How does an antibody grip a site made mostly of loops? On our target, an ASCH domain-containing protein, acidic and basic side chains lie among prolines, tyrosines and exposed backbone, and each polar group that a binder covers needs a partner to replace the water it loses.

Here is the target: MKNLPKMGFHESVVPQVFDGKISTWRLRDHNFKNGDIVAFENSQTEEIFGFGEMTNVTTTTVGQIDLKDKSHYKTYKTRQELIDAFKRHYPAYEITEDTPVFAYTYKFKKEL

And here is the starting antibody Fv: VH: EVQLVQSGAEVKKPGESLKISCKGSGYTSTFYYISWVRQMPGKGLEWMGFIYTHNGETNYAPSFQGQVTISADKSISTAYLQWSSLKASDTAMYYCARLRDKSDLLVMTSWGQGTLVTVSS VL: DIQMTQSPSSLSASVGDRVTITCRASQSIQRALAWYQQKPGKAPKLLIYAASTLHSGVPSRFSGSGSGTDFTLTISSLQPEDFATYYCQQSLSYPYTFGQGTKVEIK

In silico complex, binder last:
């Protein structure tokens, strides 16, 4: 699928997708809609490792994210831990509790 | 990394139409955003706009809105920049660049070699 | 539109010099700033994104700093291949405007 939209995952996160991560939090609007098929890319190798069908697209803020949301796979003990993780993943952005977040939920498939 | 190869130099007269191309090679499945950049002789870089190859949506810098058309043909991994009626002021080098998502920031990581367009009145 | 202003417009330097180029945005762009190098007759090439992150393959003598509206590109020890024109670009929101460029010439 040469022209599918793509979504990048850090190489350390890729195993989480195979182990049950079904949501991702982003700071830029990727313009996905429910039902979109998105190719999932390892951001370091550029390898397509699978595909996600978007099942829910919502917005929230860093302050309103549920720290224990298991759909995200990685959970956090404190809001500051979450903020620090966002800063590591998104170094160009100023991160506060009011920072908007695009939450994408998907069904993962290795192959279409 | 994806290589972008642009069509050859063009010499045109005012009022003529023109369509130049930017073809991706290698792993062209990464063809998500393509941007066009103008550089007039002896001048700096000007961002013209981009196209989302996923759905064909375009975004133009205000000064280029209505002046050019950005398009793509996904089946051959090619983006285009098009004028319906060239002006002498369109004389410039035109670059295409692949925008990559780097930590939710769109960055021009790969550039085509440029297409020189000369429009003489 | 966000205006990007570089300073200086040009400079002369010798191999081995520490070179500093500045870029100012007309409003906060957080750290969403990229730096590009362009040699005559060549396409630009990405050096730095997110204000301070080196792109893959870029020598460590290049560094970037700043946030908000004021940014700096530094070349710690200028090499012969570094004589070029440098552009900043904001990448927070379109239109993704460039600075006017800074030409670094051999003294």
């Amino acid at each position: 699928m040469k022209n599918l939209p793509k979504m990048g995952f850090h190489e350390s996160v890729v195993p989480q997708v195979f182990d049950g991560k079904i949501s991702t939090w982003r700071l830029r609007d990727h313009n996905f809609k429910n039902g979109d098929i998105v190719a999932f890319e390892n951001s370091q190798t550029e390898e397509i490792f699978g595909f996600g069908e978007m099942t829910n697209v919502t917005t929230t803020t860093v302050g309103q994210i549920d720290l224990k949301d298991k759909s995200h796979y990685k959970t956090y003990k404190t809001r500051q831990e979450l903020i620090d993780a966002f800063k590591r993943h998104y170094p160009a952005y100023e991160i506060t509790e009011d920072t908007p977040v695009f939450a994408y939920t998907y069904k993962f498939k290795k192959e279409l | 990394e994806v290589q972008l190869v642009q069509s050859g130099a063009e010499v045109k007269k005012p009022g003529e139409s023109l369509k130049i191309s930017c073809k991706g090679s290698g792993y062209t499945s990464t063809f998500y955003y393509i941007s066009w950049v103008r550089q007039m002789p002896g001048k700096g870089l000007e961002w013209m706009g981009f196209i989302y190859t996923h759905n064909g949506e375009t975004n133009y810098a205000p000064s280029f809105q209505g002046q050019v058309t950005i398009s793509a043909d996904k089946s051959i991994s090619t983006a285009y920049l098009q004028w319906s009626s060239l002006k002498a002021s369109d004389t410039a080098m035109y670059y295409c660049a692949r925008l990559r998502d780097k930590s939710d920031l769109l960055v021009m990581t790969s550039w085509g070699q440029g297409t020189l367009v000369t429009v003489s009145s | 539109d966000i205006q990007m202003t570089q300073s200086p417009s040009s400079l002369s330097a010798s191999v081995g010099d520490r070179v500093t180029i500045t870029c100012r945005a007309s409003q906060s762009i957080q750290r969403a700033l990229a730096w590009y190098q362009q040699k005559p007759g060549k396409a630009p090439k990405l050096l730095i994104y997110a204000a301070s992150t080196l792109h893959s393959g870029v020598p460590s003598r290049f560094s970037g700093s700043g946030s908000g509206t004021d940014f700096t590109l530094t070349i710690s020890s200028l090499q012969p291949e570094d004589f070029a024109t440098y552009y900043c670009q904001q990448s927070l929101s379109y239109p993704y405007t460039f600075g006017q460029g800074t030409k670094v010439e051999i003294k």

HC and LC mark the binder's heavy and light chains, each numbered sequentially. All structures and effects on binding are computed, not measured, and reflect how a structure prediction model rates the interface.

## HC Leu106Asp

We begin in CDR-H3, where HC Leu106 rests against target Arg28. With aspartate here, predicted affinity is far lower. The variant cannot be placed with confidence, so a nearby arginine apparently does not guarantee that an acid will fit.

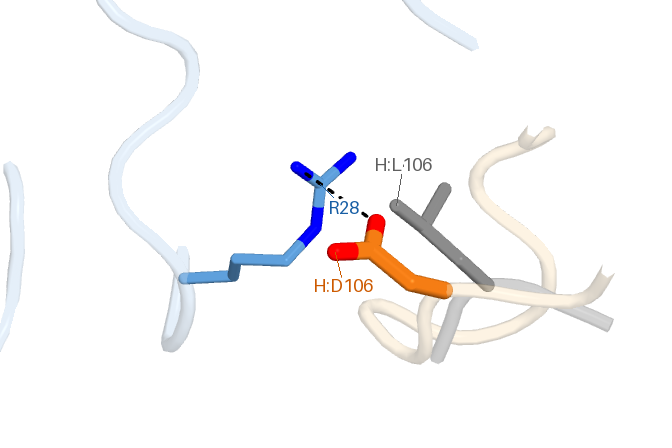
HC Leu106Asp, with the old side chain in gray, the new one in orange and target Arg28 in blue. Each close-up shows one of several predicted models, with close polar atoms joined by dashes; the discussion ignores those that don't recur across predictions.

## LC Arg31Glu

LC Arg31, in CDR-L1, lies against target Ala92 and hydrogen-bonds to the backbone from Pro91 to Tyr93. Reversing its charge is predicted to be very damaging, and no reliable pose emerges. A likely reason is that glutamate cannot donate hydrogen bonds to backbone carbonyls as arginine does.

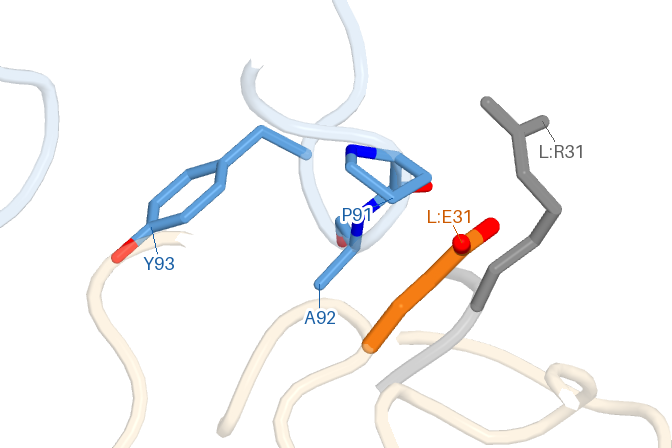
LC Arg31Glu beside target Pro91, Ala92 and Tyr93.

## HC Lys102Leu

Next, leucine replaces HC Lys102, a CDR-H3 residue with no lasting target contact. Predicted binding is improved, and this becomes the working design.

The leucine finds no partner either, but the pose shifts. HC Phe31 reaches target Ile48, and HC Tyr52 engages target Leu4 and Lys6, while some contacts go, including that of HC Leu106 with target Arg28. The benefit seems indirect, perhaps through the loop's shape or charge.

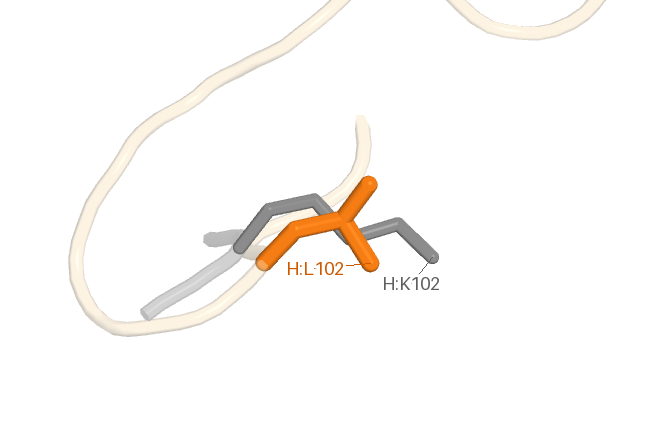
HC Lys102Leu, with no target residue near enough to show.

## HC Asp101Asn and HC Leu105Met

HC Asp101 forms a salt bridge with target Arg28, and HC Leu105 sits against target Ala92. Changed to asparagine and methionine, they give a variant that scores far below the working design and has no dependable pose. The lost charge, the altered shape or both could be responsible.

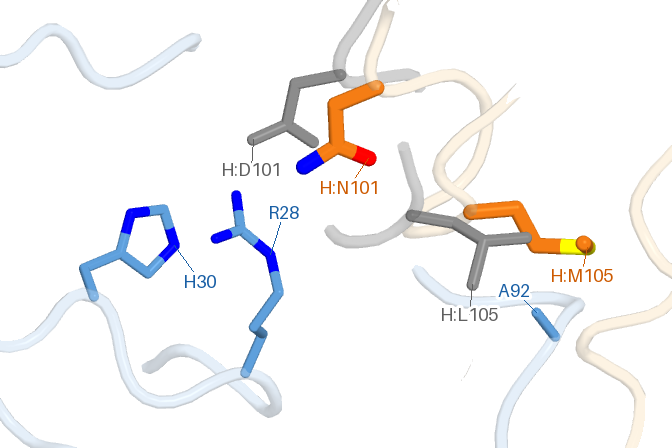
HC Asp101Asn and HC Leu105Met, overlaid on the earlier pose near target Arg28, His30 and Ala92.

## HC Thr28Val and LC Ser28Asp

HC Thr28 hydrogen-bonds to the backbone of target Glu46, whereas LC Ser28 has no regular partner. With valine and aspartate in their places, predicted binding is essentially unchanged, and neither edit is kept. The hydrogen bond disappears and the new acid lies near target Glu94, which suggests that both positions are forgiving.

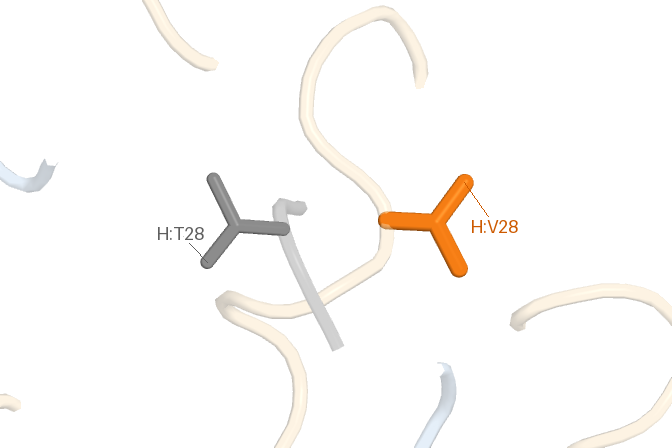
HC Thr28Val, with the old binder overlaid on the new pose and no target residue in range.

## HC Ser103Tyr

HC Ser103 hydrogen-bonds to the backbone of target His89 and touches Tyr90. The much larger tyrosine is predicted to be tolerated, without advantage, so serine stays. The ring contacts target His10, His89, Tyr90 and Pro91, and a hydrogen bond forms to Gln44. These gains may simply offset the lost backbone bond.

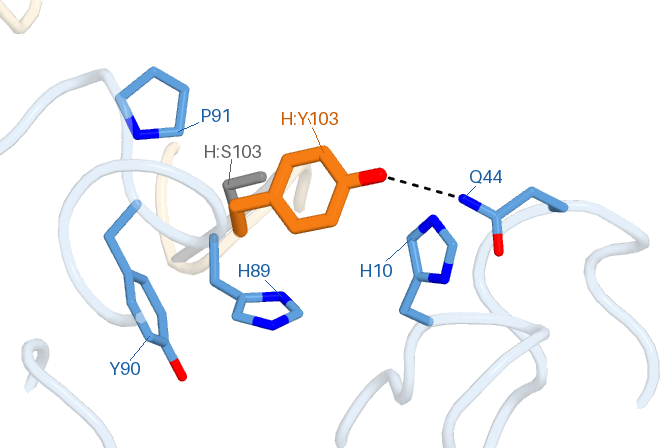
HC Ser103Tyr among target His10, Gln44, His89, Tyr90 and Pro91.

## HC Leu105Lys

Now HC Leu105, which leans on target Ala92, changes alone to lysine. This is predicted to weaken binding greatly, leaving the pose uncertain. A charged group probably pays too much to shed its water at this nonpolar contact.

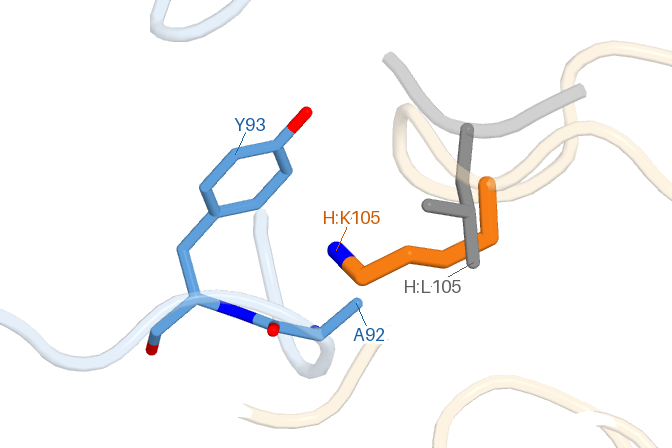
HC Leu105Lys, superposed on the earlier pose beside target Ala92 and Tyr93.

## HC His54Tyr and LC Ala32Lys

This variant enlarges two residues: HC His54, which contacts target Leu4 from CDR-H2, and LC Ala32, which only grazes target Ala92. Predicted affinity is far higher, and both edits join the working design.

HC Tyr54 spreads across target Asn3, Leu4 and Pro5, while LC Lys32 lies along target Ala92 and Tyr93. As the pose shifts, HC Arg100 gains a salt bridge to target Glu41, and HC Thr28 and HC Phe31 lose contacts with target Glu46 and Lys6, respectively. Fuller coverage of both loops plausibly helps, but we cannot divide the credit.

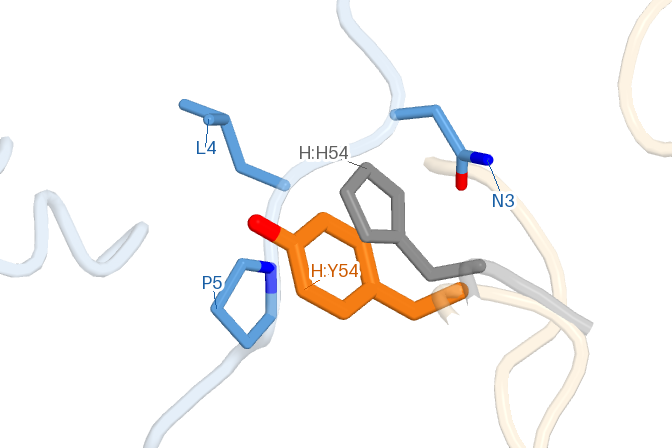
HC His54Tyr near target Asn3, Leu4 and Pro5, with the old binder overlaid on the new pose.

## HC Phe31Thr

HC Phe31, in CDR-H1, now just brushes target Asn3. The threonine variant scores above the working design and replaces it. HC Thr31 nestles against target Leu4 and Pro5, hydrogen-bonds to the Leu4 backbone, and uses its own backbone to bond with Lys6. A small polar side chain likely lets the chains approach closely enough to pair.

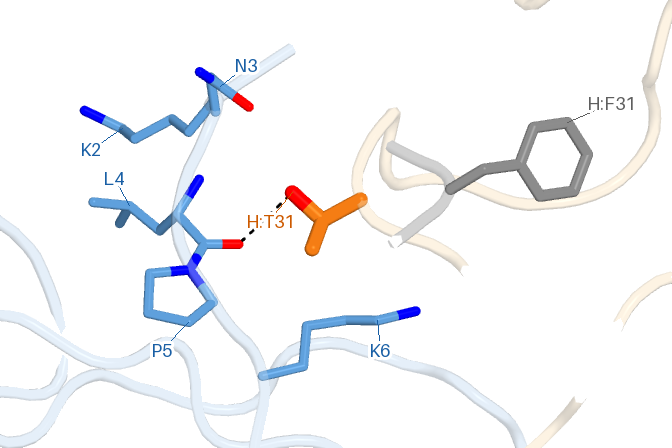
HC Phe31Thr alongside target Lys2 through Lys6.

## HC Asp101Thr

We return to the salt bridge between HC Asp101 and target Arg28, substituting threonine alone. Predicted binding is sharply reduced, with no trustworthy pose. The negative charge probably matters, a reading consistent with the earlier asparagine variant.

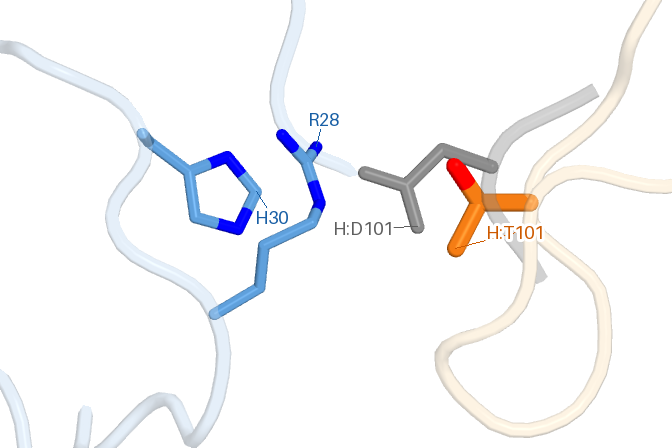
HC Asp101Thr, placed on the earlier pose near target Arg28 and His30.

## HC Tyr54Phe and HC Leu105Ala

HC Tyr54, covering target Asn3 to Pro5, loses its hydroxyl, while HC Leu105, against target Ala92, shrinks to alanine. The pair is predicted to be severely damaging, and the pose is unresolved. Earlier variants cast suspicion on losing the leucine, but the hydroxyl could matter too.

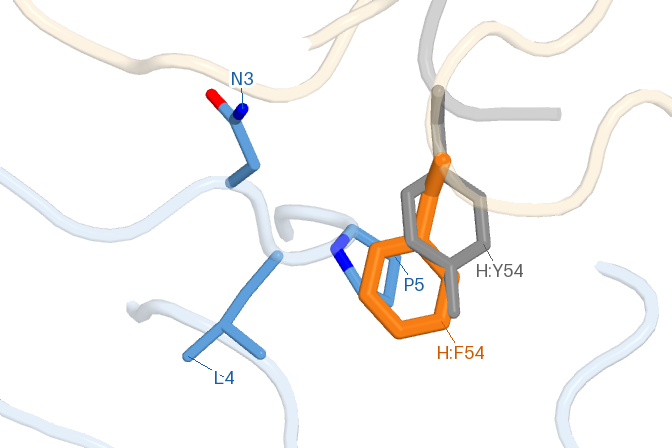
HC Tyr54Phe with target Asn3, Leu4 and Pro5.

## HC Tyr54Asp

Here aspartate replaces the same ring over target Asn3, Leu4 and Pro5. Predicted affinity is lower, so tyrosine remains. The short acid only skims those residues, suggesting that this stretch favors a broad surface to rest against.

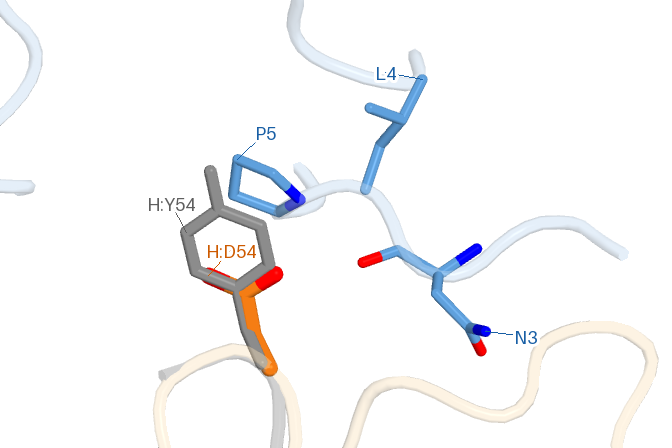
HC Tyr54Asp facing target Asn3, Leu4 and Pro5.

## LC Lys32Leu

LC Lys32 runs along target Ala92 and Tyr93. With leucine instead, the variant scores below the working design and is set aside. Leucine keeps Ala92 but misses Tyr93, and HC Leu105 also loses touch with target Ala92. Lysine's reach may be what counts, though its charge could contribute.

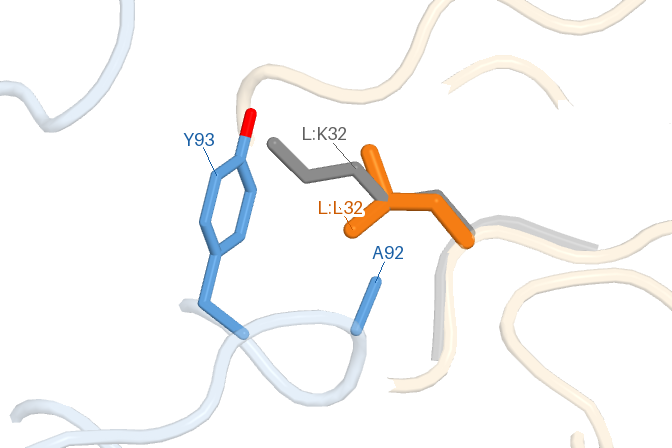
LC Lys32Leu next to target Ala92 and Tyr93.

## HC Tyr27Trp

HC Tyr27 makes only glancing contact with target Glu46. Tryptophan leaves predicted binding about the same and is not adopted. Its contact is just as faint, so the extra bulk seems to go unused.

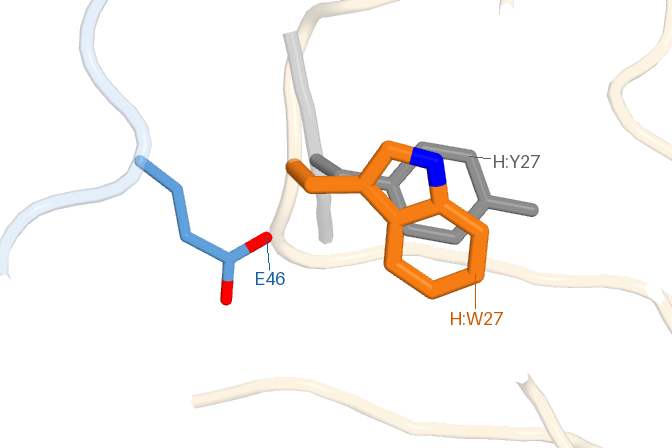
HC Tyr27Trp near target Glu46.

## HC Tyr27Phe

The same tyrosine, at the fringe of target Glu46, now loses its hydroxyl. Predicted affinity is about level, and the working design stands. Phenylalanine has no consistent contact, HC Thr28 regains its bond to the target Glu46 backbone, and HC Ser29 leaves target Lys6. The choice of ring appears to matter little.

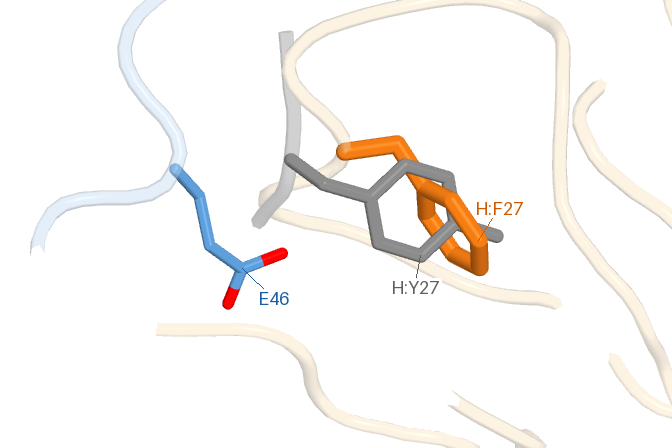
HC Tyr27Phe shown with target Glu46.

## HC Arg100Asn and HC Leu105Tyr

HC Arg100 forms salt bridges with target Glu41 and Glu46 and hydrogen-bonds to the Ser43 backbone. It becomes asparagine, while HC Leu105, on target Ala92, becomes tyrosine. Together they are predicted to weaken binding greatly, and no convincing pose remains. Lost charge pairing and crowding by the ring are both plausible causes.

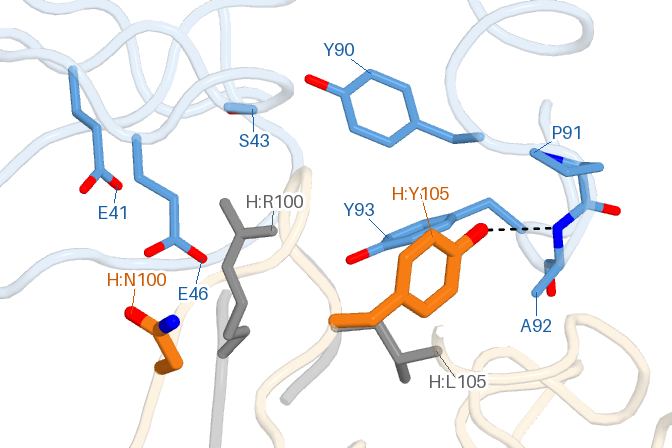
HC Arg100Asn and HC Leu105Tyr with target Glu41, Ser43, Glu46 and Tyr90 through Tyr93.

## What this target asks of a binder

The best design carries HC Phe31Thr, HC His54Tyr, HC Lys102Leu and LC Ala32Lys. Its interface is confidently modelled, and its predicted affinity is far higher than at the start.

Its sequence is: VH: EVQLVQSGAEVKKPGESLKISCKGSGYTSTTYYISWVRQMPGKGLEWMGFIYTYNGETNYAPSFQGQVTISADKSISTAYLQWSSLKASDTAMYYCARLRDLSDLLVMTSWGQGTLVTVSS VL: DIQMTQSPSSLSASVGDRVTITCRASQSIQRKLAWYQQKPGKAPKLLIYAASTLHSGVPSRFSGSGSGTDFTLTISSLQPEDFATYYCQQSLSYPYTFGQGTKVEIK

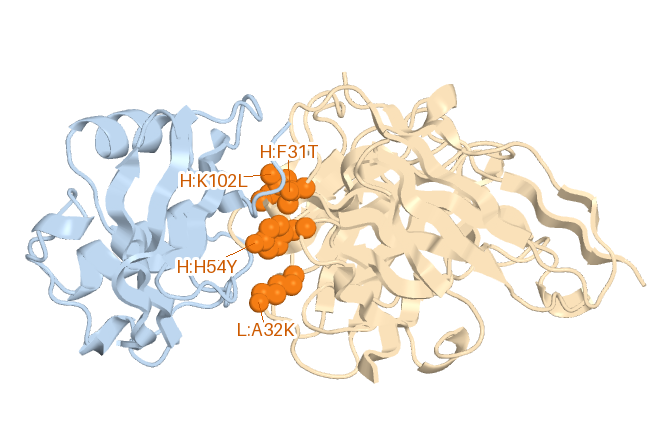
The final complex, with the target in pale blue, the binder in pale orange and the changed side chains as orange spheres.

The predictions favor matched charges in CDR-H3: an acid at HC 101 for target Arg28 and, less certainly, arginine at HC 100 for target Glu41 and Glu46. HC Arg98 also pairs with target Glu46, and HC Asp104 hydrogen-bonds to target Leu27, Arg28, His30 and Tyr93, although no edit tests either.

Around target Ala92, they favor leucine at HC 105, arginine at LC 31 to bond with the backbone, and a long lysine at LC 32. Along the target's N-terminal stretch, they favor a small hydrogen-bonding residue at HC 31 and a broad aromatic at HC 54. Without any direct contact, leucine is preferred to lysine at HC 102.

They argue against acids at HC 54, HC 106 and LC 31, against lysine at HC 105, and against neutralizing HC Asp101. Added bulk at HC 27 or HC 103 brings no predicted gain, even where it touches more of the target.